Engineer: A phenylalanine sits on a strand beside a loop of three consecutive arginines. That is our site on a Pseudomonas HicA family toxin, and the binder is an 83-residue minibinder.

Target: MQKTNLSFLRGAAAELKHLVQDAISQGWAASRTSGGHIKLSKARRRSVFVSCTGSDQRGLKNARADIRRADACPAVA

Starting binder: MSKFTEEEIFIITELQSYAENSDKLDEADLREALENAAQINKAFEKYAKEAKKLKSKEEVKKLIKRVLRRYSGIIGFEFEEDD

Here is the predicted structure of the unmutated complex.
């Protein structure tokens, strides 16, 4: 289990932090991309990328939908 | 007609995700995607080696798109053309 270190999200919207924490609770691993955004990964699932710099509520809603879709439909299995 | 292994399908799906999200990624991230593919399936080692020689995000992204086109049967023909 990857350690949950969300210090790179300090100052981000609470909704973004909650979204990432919820994904972690559902088995996703969260990491920082080289560009400073968020990669969510899970075995046998398509990776989901989330912007750290947008506070757009539509962007967060889209990210949650992407996570649910990826979690519900394994990429290849 | 072509059959793809579970490893190939996973690899191509991941590469597609990286390409679609390149605005959130750097060349190191895109290179990593190909390196991960090579660790899973040796058929992708040549692309990872090629990616090490490339120095820009756009070059690595073009390499990834070439791989996606080669394996287009997995992802359908939904790969967007160059404009």
């Amino acid at each position: 289990m990857q350690k949950t270190n969300l210090s790179f999200l300090r100052g981000a919207a609470a909704e973004l932090k909650h979204l990432v924490q919820d994904a972690i609770s559902q088995g996703w691993a969260a990491s920082r991309t080289s560009g400073g955004h968020i990669k969510l990964s899970k075995a046998r699932r398509r990776s989901v990328f989330v912007s750290c710099t947008g506070s757009d509520q539509r962007g967060l809603k889209n990210a949650r939908a992407d996570i649910r879709r990826a979690d519900a439909c394994p990429a290849v299995a | 007609m072509s059959k793809f292994t579970e490893e190939e399908i996973f690899i191509i799906t991941e590469l597609q995700s990286y390409a679609e999200n390149s605005d959130k990624l750097d060349e190191a991230d895109l290179r990593e995607a190909l390196e991960n593919a090579a660790q899973i399936n040796k058929a992708f080692e040549k692309y990872a080696k090629e990616a090490k020689k490339l120095k820009s995000k756009e070059e690595v992204k073009k390499l990834i798109k070439r791989v996606l086109r080669r394996y287009s049967g997995i992802i359908g023909f939904e790969f967007e053309e160059d404009d």

Analyst: The structures are models, and every effect on binding is an estimate untested by experiment.

Engineer: Does I9F+N21E, in the binder's first helix, weaken or strengthen binding?

Analyst: Neither; predicted binding is steady. F9 rests against target A75, V76 and A77, where isoleucine only grazes the first two. Position 21 meets target F49 either way. The added contact brings no clear gain, so the start remains the current lead.

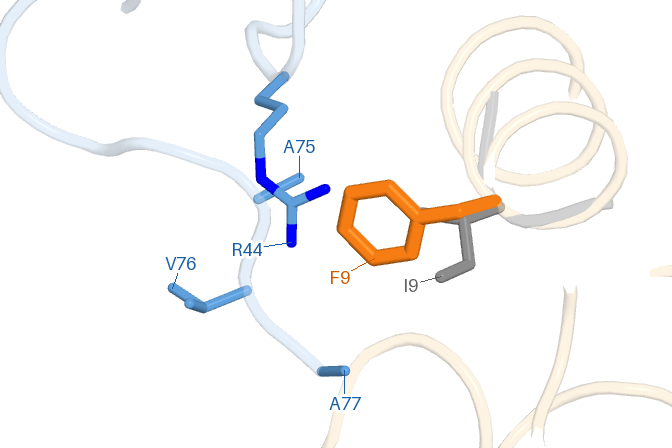
I9F overlaid near target R44 and A75 to A77, with the old side chain gray, the new orange and the target's residues blue. Only one of the repeated predictions is pictured each time, with dashes for its possible hydrogen bonds; the text counts only contacts that most of the models share.

Engineer: Does Y18F disrupt association?

Analyst: No, modelled association is unaffected. Losing the hydroxyl costs a hydrogen bond to target K39, but the ring lies against K39 and F49, which apparently suffices. The current lead keeps Y18.

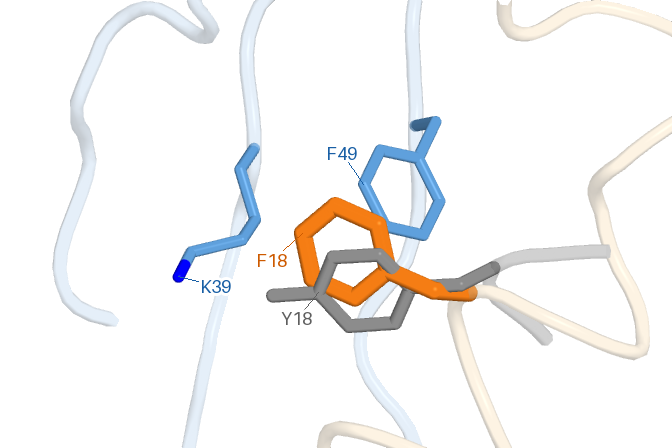
Y18F beside target K39 and F49.

Engineer: I need a design at least as good as the current lead. Does E14L clear that bar?

Analyst: No, it is predicted to fall far short. Binder E14 hydrogen-bonds to the backbone and side chain of target S47. Leucine's side chain can do neither, which may be why no reliable binding arrangement emerges.

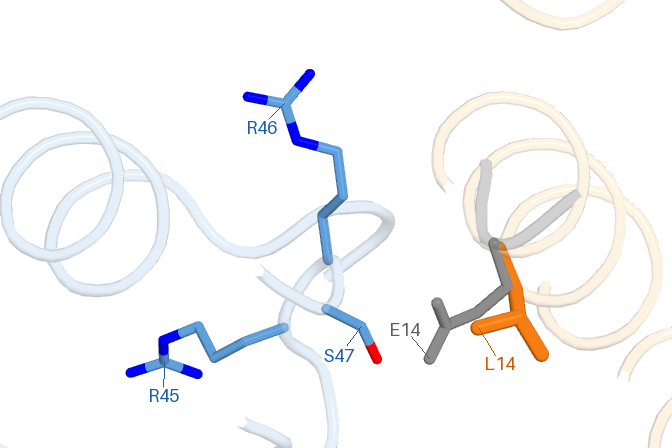
E14L laid onto the earlier pose, near target R45, R46 and S47.

Engineer: Does E14G+E20Q improve on the current lead?

Analyst: No, predicted binding declines sharply, and the binder's placement is uncertain. The swaps remove both the side chain that bonds to target S47 and the charge that pairs with target R46, so their costs cannot be separated.

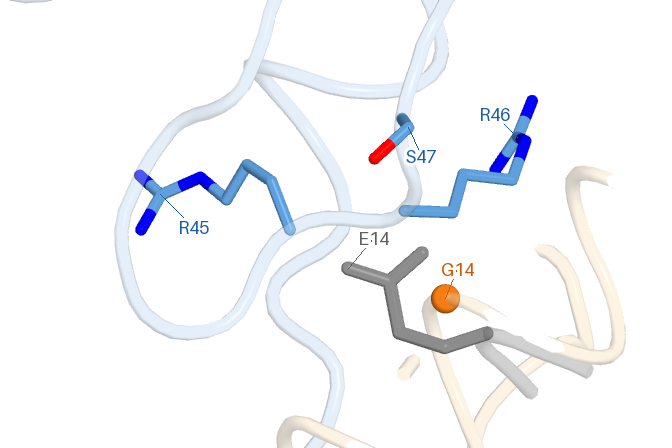
E14G near target R45, R46 and S47.

Engineer: Does I9W make this a better binder?

Analyst: No, it is predicted to be no different. Tryptophan leans on target V76 and A77 more fully than isoleucine, but extra bulk here again seems to buy little. I9 stays.

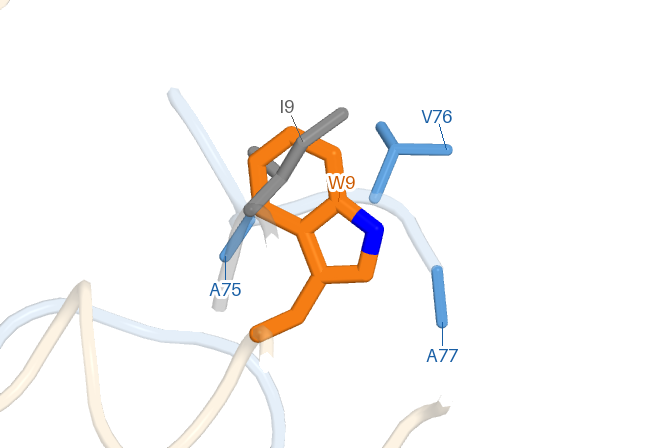
I9W beside target A75, V76 and A77.

Engineer: Should I expect E14M to leave binding intact, or change it?

Analyst: Expect a change, much for the worse. Methionine has roughly glutamate's reach but lacks the carboxylate that bonds to target S47, and no convincing complex forms. Length alone seems insufficient, and E14 stays.

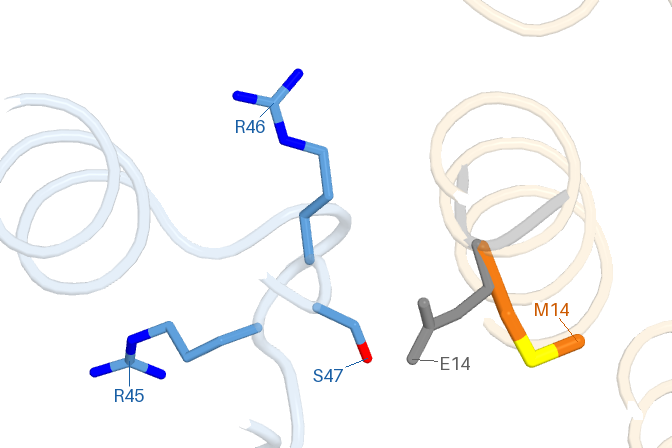
E14M laid onto the earlier pose, near target R45, R46 and S47.

Engineer: Does I75H, in a binder loop, weaken or strengthen binding?

Analyst: It strengthens predicted binding. I75 has no lasting contact, whereas H75 nestles against target V76 and forms a backbone-to-backbone hydrogen bond with it. Histidine may help by changing how the loop sits. Binder K24 also gains a salt bridge to target D66. This design becomes the current lead.

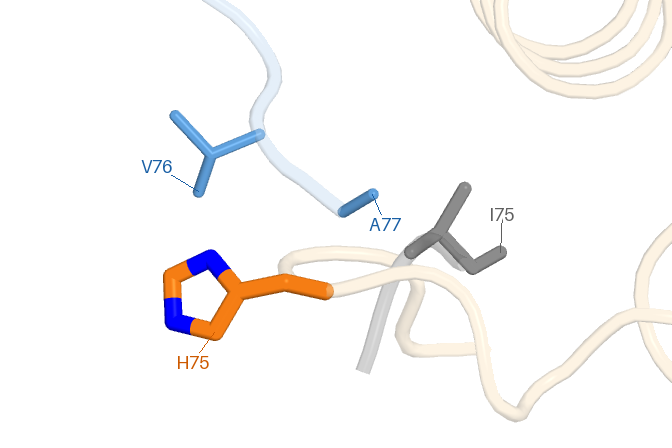
I75H overlaid beside target V76 and A77.

Engineer: Does S17G, in the first helix, disrupt association?

Analyst: Yes, modelled association suffers. Serine touches target R46 and S47 and hydrogen-bonds to the latter's backbone, while glycine only brushes target S47 and F49. Binder H75 also loses its packing against target V76. These losses may outweigh new contacts with target R44 and R45, and the swap is dropped.

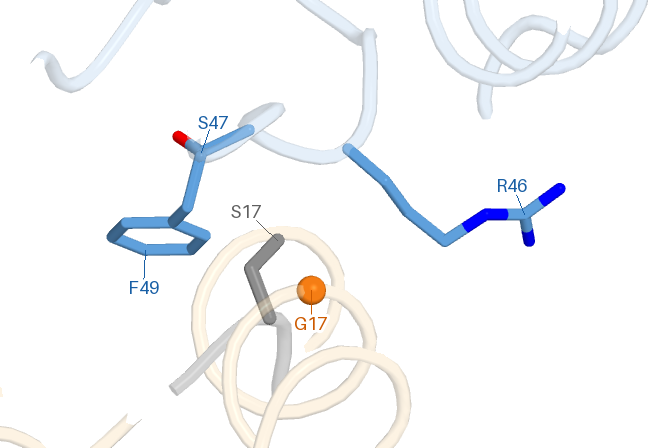
S17G near target R46, S47 and F49.

Engineer: Does I9L+Y18S at least match the current lead?

Analyst: No, it falls far short in the prediction, with no dependable placement. In the current lead, I9 meets target A77 and Y18 meets target F49. Losing the aromatic ring is a plausible cause, though neither swap is isolated.

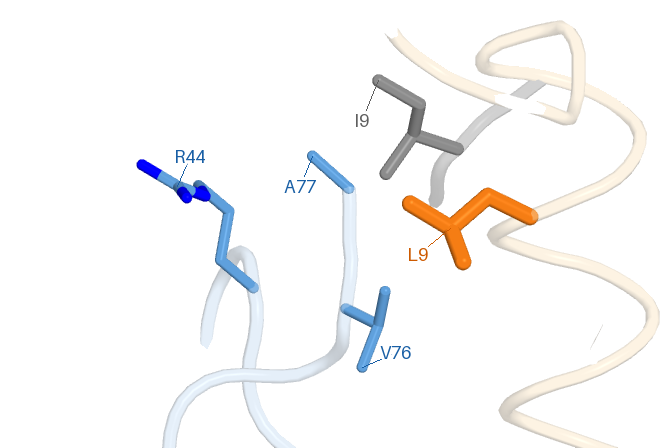
I9L near target R44, V76 and A77.

Engineer: Compared with the current lead, does D26E+A28T improve binding?

Analyst: Yes, predicted binding improves. In the binder's loop, the longer E26 settles against target G35, which aspartate hardly reaches. In the second helix, T28 hydrogen-bonds to target S34 through both backbone and hydroxyl, where alanine only skims it. Either swap could be responsible, and both carry forward.

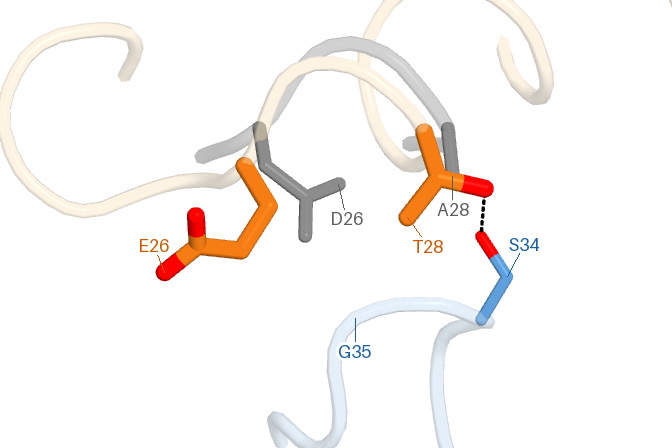
D26E+A28T beside target S34 and G35.

Engineer: Does T28K make a better binder?

Analyst: No, it is computed to be about the same. Lysine gives up the hydrogen bonds to target S34 but lies along S34 and G35, so those bonds appear dispensable. The current lead is unchanged.

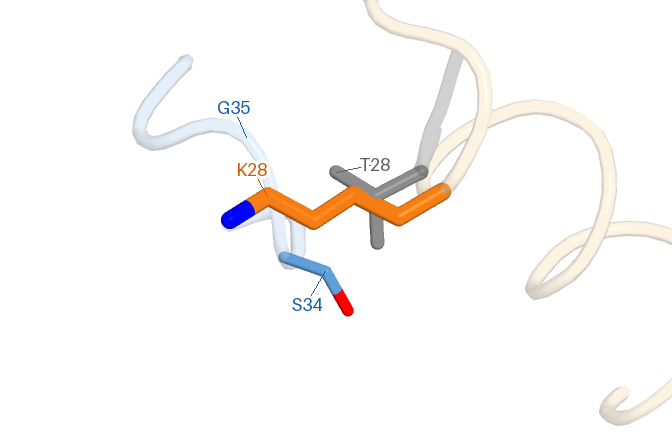
T28K beside target S34 and G35.

Engineer: Should I expect T13S, in the first helix, to leave binding intact?

Analyst: Expect a large change for the worse. Threonine presses against target R46, while serine, a methyl group smaller, only grazes target R45, R46 and A75. Binder E6 also loses its salt bridge to target R44. The methyl may help seat the helix in this design, so the swap is set aside.

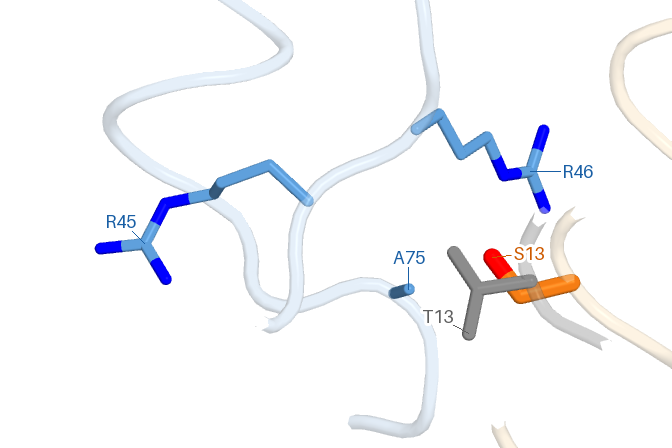
T13S near target R45, R46 and A75.

Engineer: Does E14D+S17G+T28K weaken or strengthen binding?

Analyst: It strengthens modelled binding. The shorter D14 keeps the salt bridge to target K39 and the hydrogen bond to target S47 that E14 makes in the current lead. G17 and K28 give up hydrogen bonds, but binder I9 and T13 gain contact with target R44, and T13 bonds to the backbone of target R45.

Perhaps a shorter acid and a glycine one turn away let the helix settle differently. No single swap can take the credit, and S17G alone is harmful in its earlier setting. All three carry forward.

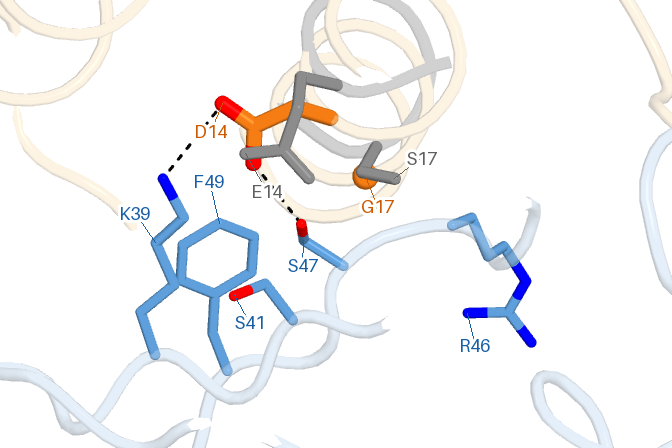
E14D+S17G near target K39, S41, R46, S47 and F49.

Engineer: Does E6D+D14M+E26D disrupt association?

Analyst: Yes, severely in the prediction, leaving no trustworthy arrangement. The swaps shorten the acid paired with target R44, remove the one holding target K39 and S47, and trim a marginal contact with target G35. The failure fits the earlier methionine result, though the other swaps may contribute. None is kept.

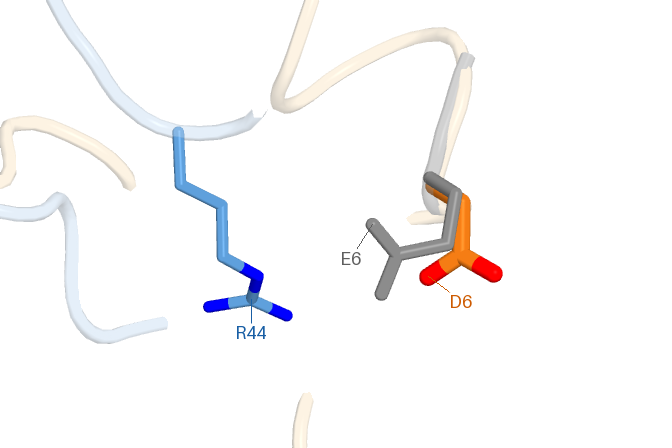
E6D laid onto the earlier pose, near target R44.

Engineer: Is T13D+D14I+F77W at least as good as the current lead?

Analyst: No, it is predicted to fall far below, without a credible docked position. Binder T13 lies against target R44 and R45, while F77, in a binder loop, has no steady contact. Isoleucine cannot replace D14's bonds to target K39 and S47, a likely cause but not an isolated one. The current lead stands.

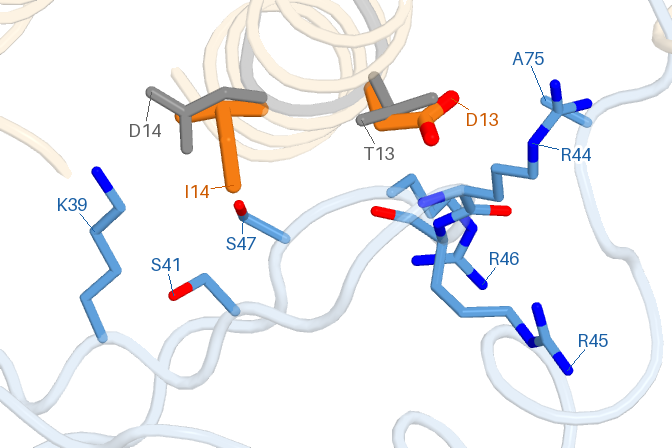
T13D+D14I laid onto the earlier pose, near target K39, S41, R44 to S47 and A75.

Engineer: Does T13S improve binding when made on this current lead?

Analyst: Yes, predicted binding improves, and the swap is kept. Serine still touches target R44 and R45, though without threonine's hydrogen bonds, and binder F10 gains contact with target A43. These contacts do not fully explain the reversal; the changed neighbours at binder positions 14 and 17 may favor a smaller residue.

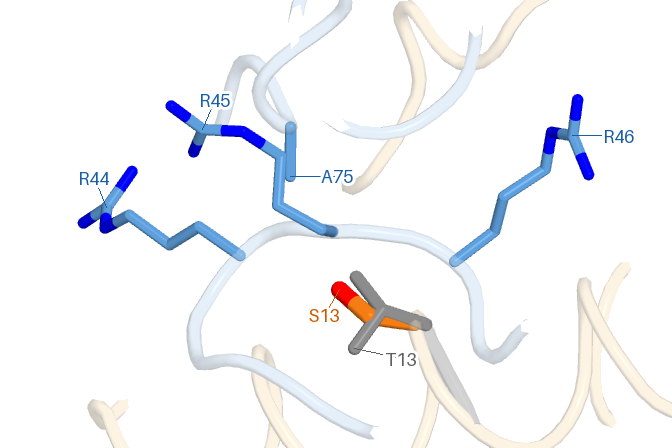
T13S near target R44, R45, R46 and A75.

Engineer: Which design is best overall?

Analyst: This last one, T13S+E14D+S17G+D26E+A28K+I75H relative to the start. It is predicted to bind far better, with a confidently modelled interface.

Final binder: MSKFTEEEIFIISDLQGYAENSDKLEEKDLREALENAAQINKAFEKYAKEAKKLKSKEEVKKLIKRVLRRYSGIHGFEFEEDD

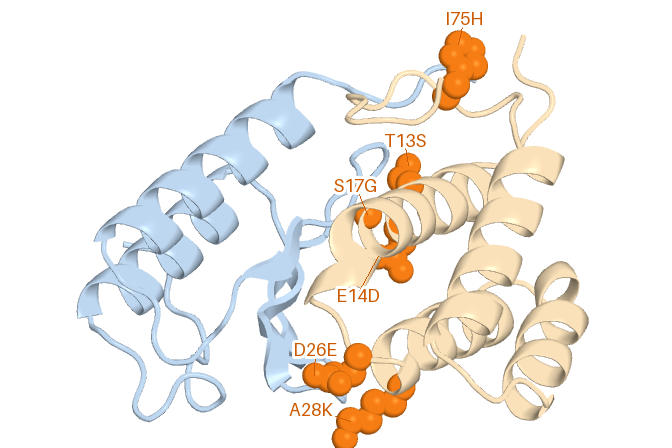
The final complex, with the target pale blue, the binder pale orange and the changed side chains as orange spheres.

Engineer: What does this target want from a binder?

Analyst: The predictions favor an acid at binder position 14, facing target K39 and S47, and an aromatic ring at 18, against target F49. Binder E6 and E20 complement target R44 and R46. At the edges, they favor histidine at binder position 75 beside target V76, and polar residues in and just before the second helix, along target T33 to G35.

The clearest thing to avoid is a hydrophobic residue at 14, as every design lacking the acid fares far worse. Extra bulk at 9 adds little. Serine at 13 and glycine at 17 depend on context: each lowers predicted binding in a design with E14, yet both belong to the best design, alongside D14.